A glutamate on one helix of the Cyanophora acyl carrier protein stood out in this design's target site, because the starting antibody held it in two ways, with a tyrosine's hydrogen bond and an arginine's salt bridge.

The target: MSLSEQAILEQDKNIVSNIVQDILCEQISIEKTELNLDLYIYEDLKIDSLDLVEIIKQIEEKFDIKIDDSKILYMNTLEEFIDFTLQTIYMKHGFEYLQNKQF

The starting antibody Fv: VH: QVQLQESGPGLVKPSETLSLTCTVSGYSDNGNFYINWIRQPFGKGLEWMGYIRSSGSTIFNPSLKNRVTISRDTSKNQFSLKLSSVTAADTAVYYCARSVLIGRFSYWGQGTTVTVSS VL: DIQMTQSPSSLSASVGDRVTITCRASQDIVDALNWYQQKPGKAPKLLIYYASNLESGVPSRFSGSGSGTDYTFTISSLQPEDIATYFCQQYLSRPLTFGGGTKLEIK

Structure prediction before any mutation:
């Protein structure tokens, strides 16, 4: 991986992380300072199935993607969730998509 | 280009603490990333030892029974591995590796050999 | 811990041959699997991530496939420079774990 490709990946992960955390905080009424990437989504944040459906819907709308429900349920930590989202974005839109967006 | 280099003593006595440094260059310190430590005993497979995030939080392999510490010197862009109470089973090549996505080790150091012997 | 069982442990093939290496995970890893190449005296090099995606700059003769617990790495036409040990690695859960490796030699 080239230096520019790794720098792009780092910037893109930061963009997705910030947006996903904002969506989470709004949906479950917590402060962003209460989040860290090691948190277990289901055990630590206690997100129920209705919250998860709404969070996924908002992420899908924000990034114009479809998240595979059968795979996302295996993502245990917030960071795994963010990484899967980023990977889904790249699979649909390509590597340049997030750099071309206003973030 | 991102470059990583491991350094430290090549010989460590049993029961002592193995101490290694990973020096990282050629990248911006503005994102979320990990520095991982991975070791390879001679003729054997790879064992992930743990990581430190750019934020400073750490996760270690439970198989190392709390003998491992990973830390960062922010003033020098250096990352340290300490492994306490070493035995001959800890003889290996030790690598540091940088990742942005968990588990995707795109950049590795050259590795440094540590022999545990009396 | 998720155990990765890699087979074969060693393999000898001729230039131009199709080479296949397999990894089995002890549980479903949902395509969270990478493949690395390690040449003697060198660090591993990432070839394939997320089961089937080629890392930038990796030749197209390398490919990955599979799902669930069973994953396959393929070299479509073996080249002399492909002499190496190959490792799979899961990243679904910590601790991150590697297969035992497959040593590939040219006949």
């Amino acid at each position: 991986m080239s230096l520019s490709e790794q720098a792009i990946l780092e910037q893109d992960k930061n963009i997705v992380s910030n947006i996903v955390q904002d969506i989470l905080c709004e949906q479950i009424s917590i402060e962003k300072t209460e989040l860290n990437l090691d948190l277990y989504i289901y055990e630590d944040l206690k997100i129920d199935s209705l919250d998860l459906v709404e969070i996924i819907k908002q992420i899908e709308e924000k990034f114009d993607i479809k998240i595979d429900d059968s795979k996302i349920l295996y993502m245990n930590t917030l960071e795994e969730f963010i990484d899967f989202t980023l990977q889904t974005i790249y699979m649909k839109h390509g590597f340049e998509y997030l750099q071309n967006k206003q973030f | 280009q991102v470059q990583l280099q491991e350094s430290g003593p090549g010989l460590v006595k049993p029961s002592e603490t193995l101490s290694l440094t990973c020096t990282v260059s050629g990248y911006s310190d503005n994102g979320n990333f990990y520095i991982n430590w991975i070791r390879q005993p001679f003729g054997k497979g790879l064992e992930w030892m743990g990581y430190i995030r750019s934020s400073g939080s750490t996760i270690f392999n439970p198989s190392l029974k709390n003998r491992v510490t990973i830390s960062r010197d922010t003033s020098k862009n250096q990352f340290s591995l300490k492994l306490s109470s070493v035995t001959a089973a800890d003889t290996a090549v030790y690598y540091c590796a940088r990742s942005v996505l968990i588990g995707r080790f795109s950049y590795w150091g050259q590795g440094t050999t540590v022999t545990v012997s009396s | 811990d998720i155990q990765m069982t890699q087979s074969p442990s060693s393999l000898s093939a001729s230039v131009g041959d199709r080479v296949t290496i397999t990894c089995r995970a002890s549980q479903d890893i949902v395509d969270a699997l990478n493949w690395y190449q390690q040449k003697p005296g060198k660090a591993p090099k990432l070839l394939i991530y997320y089961a089937s995606n080629l890392e930038s700059g990796v030749p197209s003769r390398f490919s990955g496939s599979g799902s669930g617990t069973d994953y396959t790495f393929t070299i479509s036409s073996l080249q002399p420079e492909d002499i190496a040990t190959y490792f799979c690695q899961q990243y679904l859960s910590r601790p991150l774990t590697f297969g035992g490796g497959t040593k590939l030699e040219i006949k």

All structures here were predicted by computer, and the outcomes were calculated from their interfaces rather than measured. Antibody residues are marked heavy or light and numbered sequentially along each chain; unmarked residues belong to the target. Each step edited the reference, the best design up to that point.

## Step 1: Heavy CDR3 and the light chain

With heavy valine 100 to glycine, heavy leucine 101 to phenylalanine, light glutamate 55 to tyrosine and light leucine 92 to asparagine, the predicted result was a large loss of binding. No reliable pose emerged. Heavy Val100 had rested against Leu9, Glu10 and Lys13, heavy Leu101 against Asp83, and light Leu92 against Tyr74, so disturbing three packing sites at once may explain it.

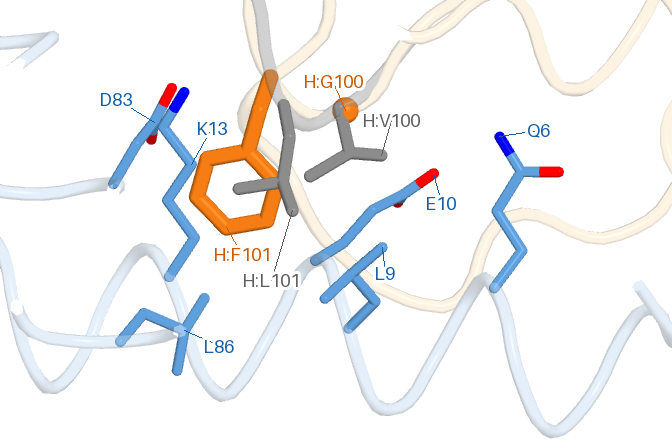
Heavy Val100 to glycine and Leu101 to phenylalanine, overlaid on the earlier pose near Leu9, Lys13 and Asp83, with old side chains gray, new ones orange and target residues blue. Dashes in these pictures mark polar contacts in a single prediction; the text goes by what most predictions agree on, which may be fewer bonds.

## Step 2: Around Glu79

The variant with heavy tyrosine 34 to histidine, arginine 53 to serine, leucine 101 to tyrosine and tyrosine 107 to phenylalanine was predicted to bind far worse. Heavy Tyr34 had hydrogen-bonded to Glu79, and heavy Arg53 had formed salt bridges with Asp38 and Glu79. The new placement was uncertain, but serine has neither arginine's reach nor its charge.

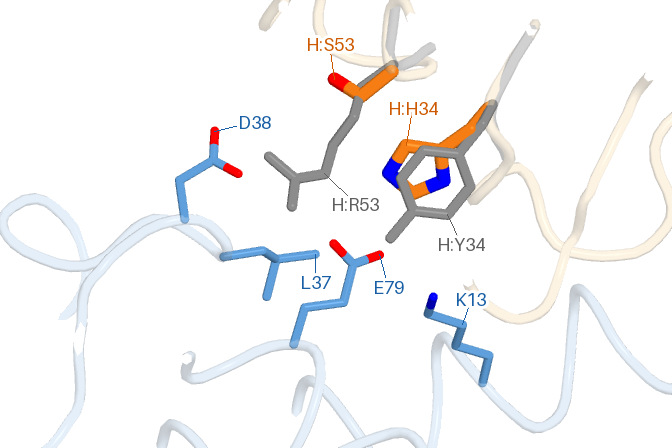
Heavy Arg53 to serine and Tyr34 to histidine, overlaid on the earlier pose by Asp38 and Glu79.

## Step 3: Heavy CDR1 and CDR3

Heavy glycine 26 to aspartate, tyrosine 27 to histidine, leucine 101 to asparagine and tyrosine 107 to tryptophan came out far behind the reference in the prediction, with no convincing pose. The first two positions had only grazed Leu3. Likelier causes were a polar group replacing heavy Leu101, or the loss of heavy Tyr107's hydrogen bonds to Met1, Ser2 and Gln6.

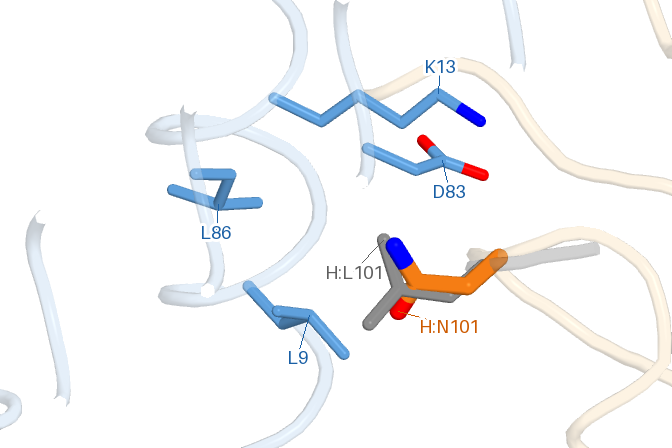
Heavy Leu101 to asparagine, overlaid on the earlier pose among Leu9, Lys13, Asp83 and Leu86.

## Step 4: Heavy 32 and 102

The variant with heavy asparagine 32 to serine and isoleucine 102 to proline showed much poorer predicted binding and no settled pose. Heavy Asn32 had only brushed Asn14, whereas heavy Ile102's backbone had hydrogen-bonded to Asp83. Proline has no backbone NH to donate, which could have broken that link.

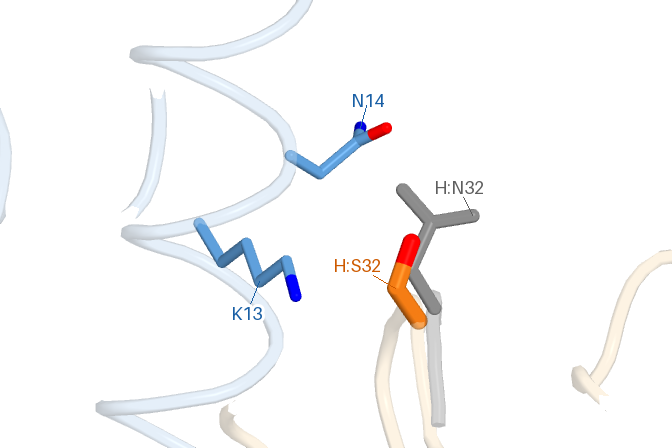
Heavy Asn32 to serine, overlaid on the earlier pose near Lys13 and Asn14.

## Step 5: Heavy 102 and light 94

Pairing heavy isoleucine 102 to proline with light arginine 94 to tyrosine brought a steep predicted loss, and the complex could not be modelled reliably. Light Arg94 had made only glancing contact with Asp38 and Thr77. Suspicion fell on the proline shared with step 4, although it was never tried alone.

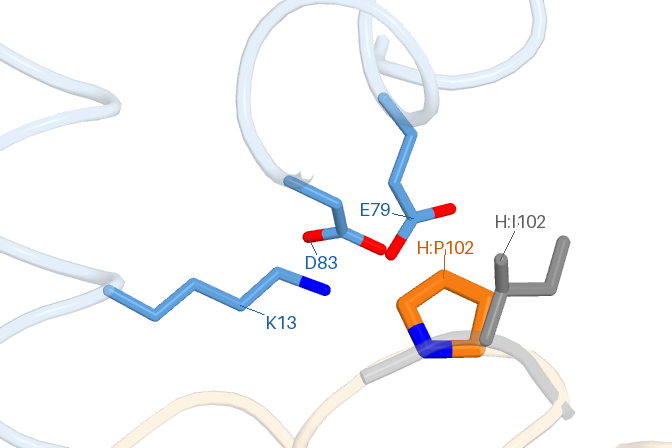
Heavy Ile102 to proline, overlaid on the earlier pose beside Glu79 and Asp83.

## Step 6: Two charged positions

With heavy arginine 98 to glutamate and light glutamate 55 to glutamine, the antibody was predicted to bind better, and it became the reference. Heavy 98 traded a salt bridge with Glu10 for a hydrogen bond to Gln6, leaving like charges close together. Light 55 lost its faint contact with Met1, and light Ser56 its hydrogen bond to Glu5. These contacts did not readily explain the gain.

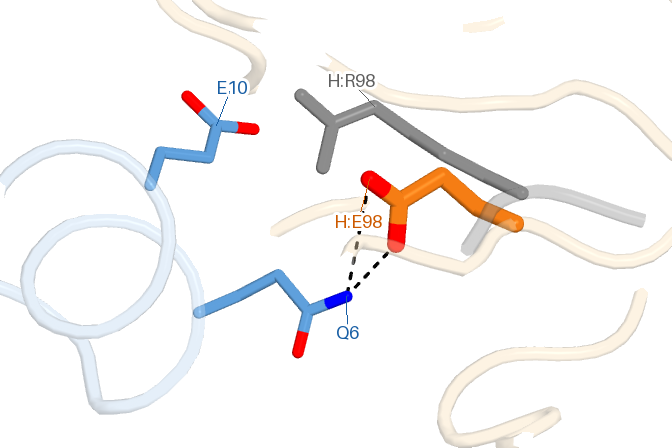
Heavy Arg98 to glutamate, with Gln6 and Glu10.

## Step 7: Heavy 33 and 102

Heavy phenylalanine 33 to leucine with isoleucine 102 to threonine was predicted to fall far behind, without a dependable pose. Heavy Phe33 had scarcely reached Glu10, but heavy Ile102 now lay against Glu79 while bonding to Asp83. The smaller, polar threonine may have supported that arrangement poorly.

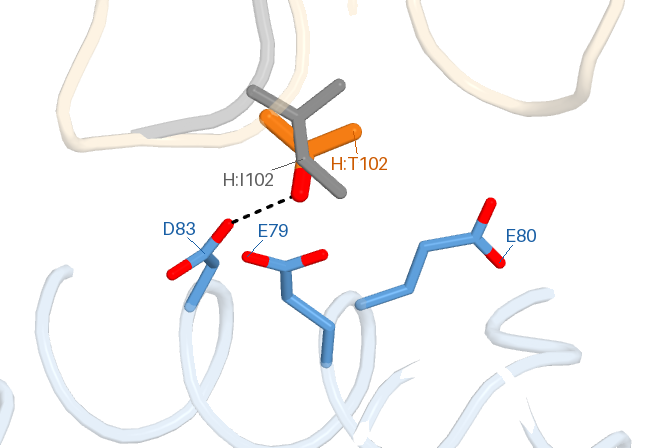
Heavy Ile102 to threonine, near Glu79, Glu80 and Asp83.

## Step 8: Heavy 101 and light 53

The variant with heavy leucine 101 to histidine and light asparagine 53 to alanine showed far poorer computed binding and an unresolved pose. Light Asn53 had only skimmed Gln87 and Met91, while heavy Leu101 had nestled against Leu9 and Asp83. A polar ring was plausibly a bad match for that partly greasy spot.

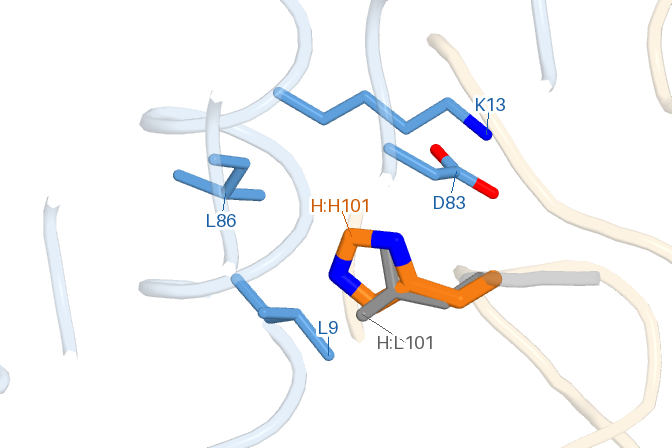
Heavy Leu101 to histidine, overlaid on the earlier pose near Leu9, Asp83 and Leu86.

## Step 9: Heavy 107 and light 53

Heavy tyrosine 107 to valine and light asparagine 53 to histidine left predicted binding about the same, so the reference stayed. Heavy 107 lost its packing on Gln6, and heavy Asn32 a hydrogen bond it had acquired with Asn14. Meanwhile, light His53 and light Tyr50 settled against Met91, perhaps offsetting those losses.

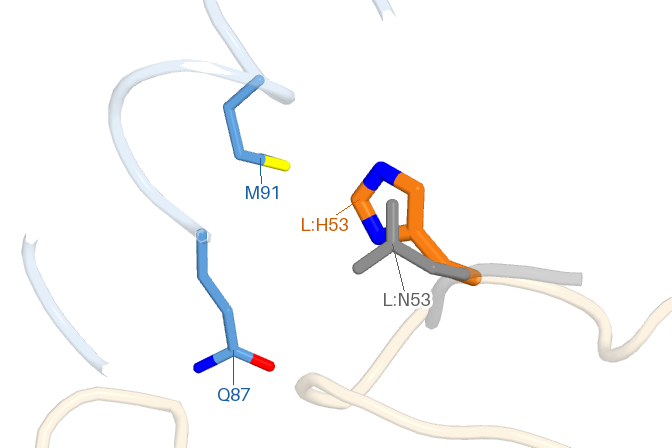
Light Asn53 to histidine, beside Gln87 and Met91.

## Step 10: Across the heavy loops

The variant with heavy tyrosine 34 to histidine, arginine 53 to lysine, glutamate 98 back to arginine and serine 106 to arginine was expected to bind much worse. Its pose was uncertain. Lysine kept the charge facing Asp38 and Glu79, but histidine may have been too short to reproduce heavy Tyr34's hydrogen bond. Heavy Glu98, which had bonded to Gln6, was also gone.

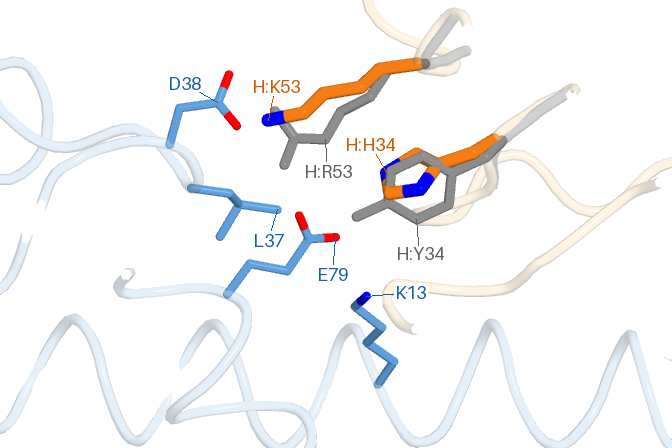
Heavy Arg53 to lysine and Tyr34 to histidine, overlaid on the earlier pose by Asp38 and Glu79.

## Step 11: Both chains

Heavy serine 28 to threonine, arginine 53 to leucine and isoleucine 102 to histidine, with light serine 56 to tyrosine, came out far behind in the model and lacked a credible pose. Both serines had been peripheral. Leucine could not make heavy Arg53's salt bridges, and histidine may have fitted badly where heavy Ile102 met Glu79.

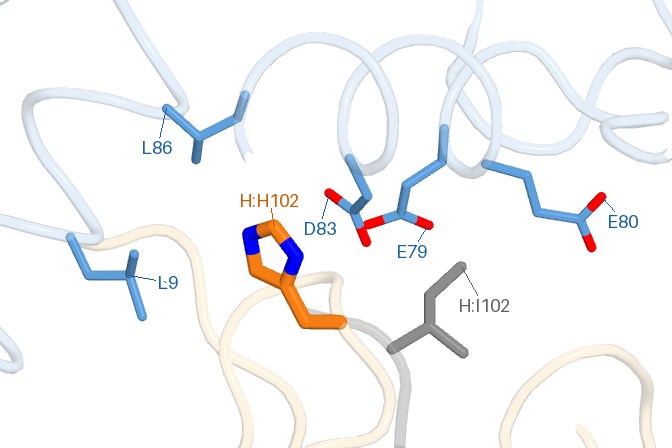
Heavy Ile102 to histidine, overlaid on the earlier pose near Glu79, Glu80 and Asp83.

## Step 12: Heavy 34 and 57

The variant with heavy tyrosine 34 to serine and serine 57 to threonine showed much poorer predicted binding, with no secure placement. Heavy Ser57 had hardly met Asp38, making heavy 34 the likelier cause. Serine keeps a hydroxyl but lacks the ring that carried it out to Glu79.

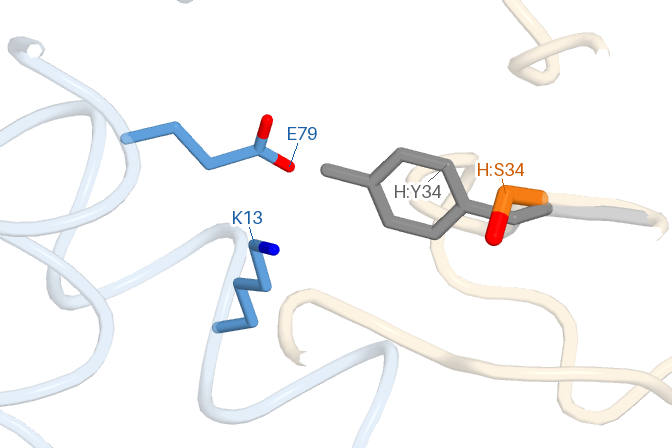
Heavy Tyr34 to serine, overlaid on the earlier pose with Lys13 and Glu79.

## Step 13: The heavy loops and light CDR2

Taking on heavy asparagine 32 to histidine, arginine 53 to lysine and isoleucine 102 to leucine, plus light asparagine 53 to leucine, improved predicted binding. All four were carried forward. Heavy Lys53 preserved both salt bridges, heavy His32 exchanged the Asn14 bond for packing on Leu37, and heavy Leu102 only grazed Asp83.

Light Leu53 lay against Tyr90 and Met91, a natural match for a hydrophobic side chain. Elsewhere, light Tyr50 reached Met91, heavy Leu101 reached Gln87, and heavy Arg104 paired with Glu5. Any of these could have contributed.

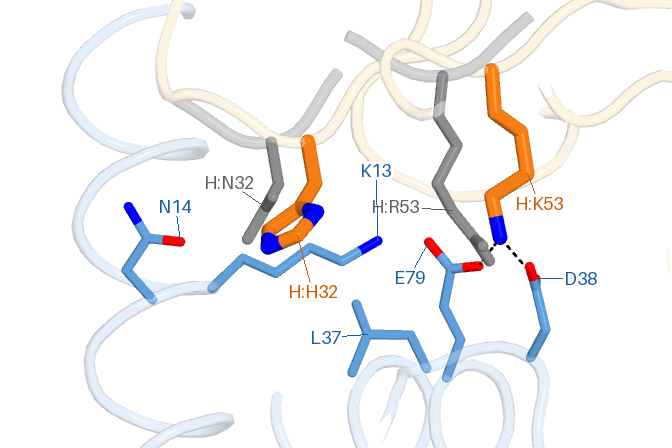
Heavy Arg53 to lysine and Asn32 to histidine, with Asn14, Leu37, Asp38 and Glu79.

## Step 14: Heavy 57 and light 31

With heavy serine 57 to aspartate and light aspartate 31 to tyrosine, the antibody was predicted to bind far worse, and its pose was unreliable. The edits put a negative charge near Asp38 and removed light Asp31's salt bridge with Lys71. Either could have been costly.

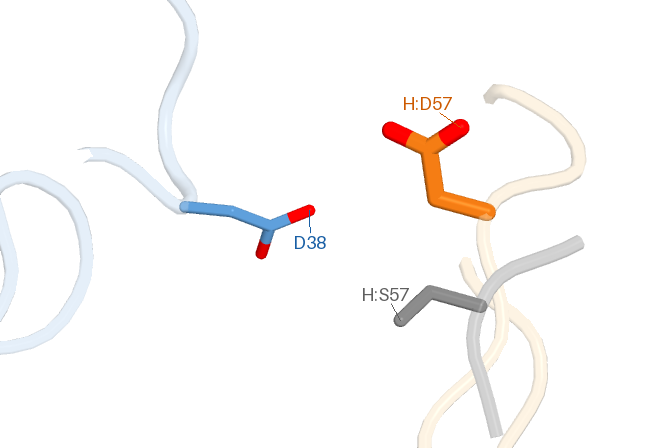
Heavy Ser57 to aspartate, next to Asp38.

## Step 15: Heavy 31 and 107

Heavy glycine 31 to glutamine with tyrosine 107 to proline came out ahead in the prediction and became the reference. Where glycine had made no lasting contact, heavy Gln31 leaned on Glu10 and hydrogen-bonded to Asn14. Light Tyr49 also reached Tyr90. These additions may have outweighed heavy 107's weaker contact with Gln6.

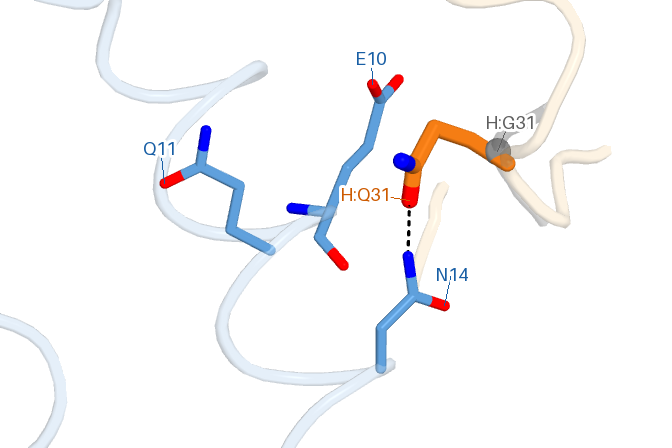
Heavy Gly31 to glutamine, near Glu10, Gln11 and Asn14.

## Step 16: Light CDR3

The variant with light tyrosine 91 to histidine and leucine 92 to lysine showed far poorer modelled binding and no trustworthy pose. Light Tyr91 had hydrogen-bonded to Gln87, and light Leu92 had rested on Tyr74. A shorter ring and a charged side chain may have weakened both holds.

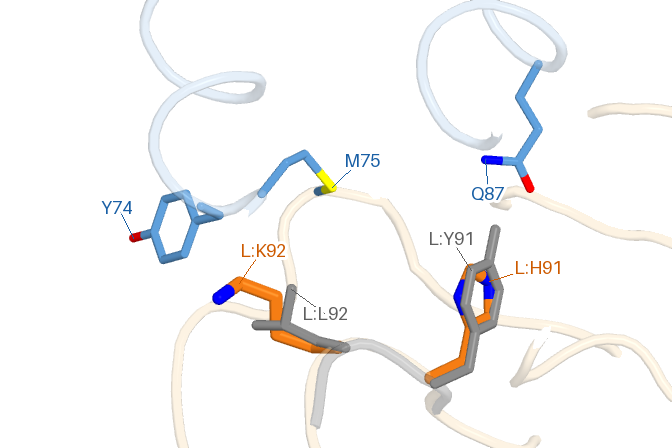
Light Leu92 to lysine and Tyr91 to histidine, overlaid on the earlier pose by Tyr74, Met75 and Gln87.

## Step 17: Aliphatic side chains

Heavy phenylalanine 33 to alanine and arginine 104 to valine, with light valine 30 to isoleucine and alanine 32 to leucine, improved predicted binding and were kept. Light Ile30 stayed on Lys71 and Tyr74, light Leu32 just reached Met75 and Gln87, and heavy Ala33 brushed Glu10.

Heavy 104 lost its contacts with Glu5 and Leu9, heavy Gln31 left Glu10, and a salt bridge between light Arg94 and Glu80 disappeared. However, heavy His32, Leu102 and Pro107 gained packing on Lys13, Glu79 and Gln6, respectively, so a closer overall fit may have compensated.

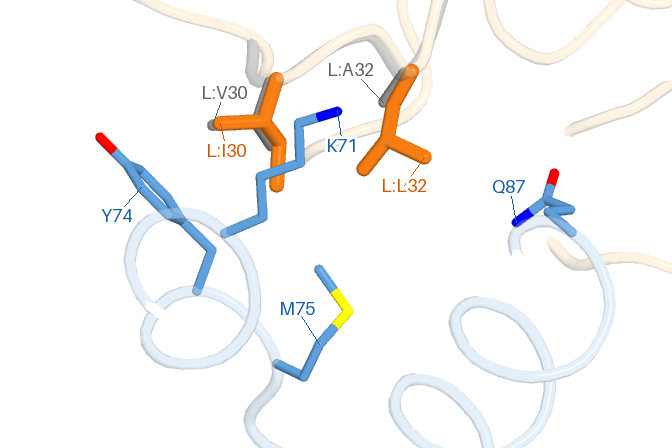
Light Val30 to isoleucine and Ala32 to leucine, with Lys71, Tyr74, Met75 and Gln87.

## What the target wants

The best design combined steps 6, 13, 15 and 17. It had a confidently modelled interface and was predicted to bind far better than the start.

Its sequence: VH: QVQLQESGPGLVKPSETLSLTCTVSGYSDNQHAYINWIRQPFGKGLEWMGYIKSSGSTIFNPSLKNRVTISRDTSKNQFSLKLSSVTAADTAVYYCAESVLLGVFSPWGQGTTVTVSS VL: DIQMTQSPSSLSASVGDRVTITCRASQDIIDLLNWYQQKPGKAPKLLIYYASLLQSGVPSRFSGSGSGTDYTFTISSLQPEDIATYFCQQYLSRPLTFGGGTKLEIK

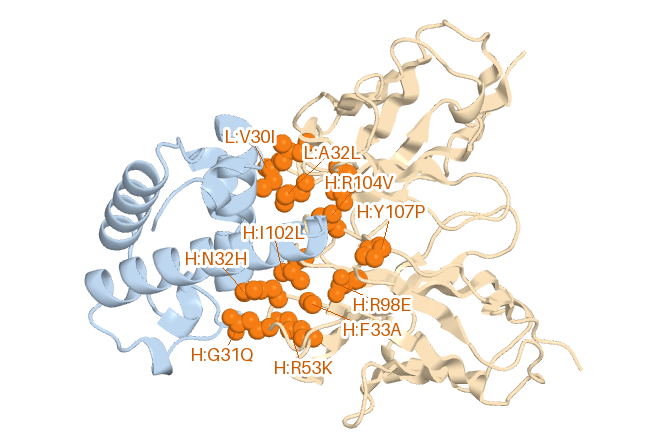
The final complex, with the target pale blue, the antibody pale orange and side chains that differ from the start as orange spheres.

The predictions favored tyrosine at heavy 34 for Glu79, with arginine or lysine at heavy 53 bridging Glu79 and Asp38. They also favored aliphatic side chains at heavy 100 to 102: valine on Leu9 and Glu10, leucine on Leu9, Asp83 and Gln87, then leucine or isoleucine on Glu79 with its backbone free to bond to Asp83. Heavy 107 tolerated valine or proline.

On the light chain, the favored pattern was aspartate at 31 for Lys71, tyrosine at 91 for Gln87, and aliphatic residues at 30 and 92 against Tyr74. Light Tyr50 and Leu53 covered the hydrophobic patch of Phe84, Tyr90, Met91 and Phe95.

Designs fared badly in the predictions when they shortened heavy Tyr34, removed the charge at heavy 53 or light 31, replaced heavy Leu101 with a polar or aromatic residue, or put proline, threonine or histidine at heavy 102. Because edits always came in groups, these are patterns to avoid rather than proven individual effects.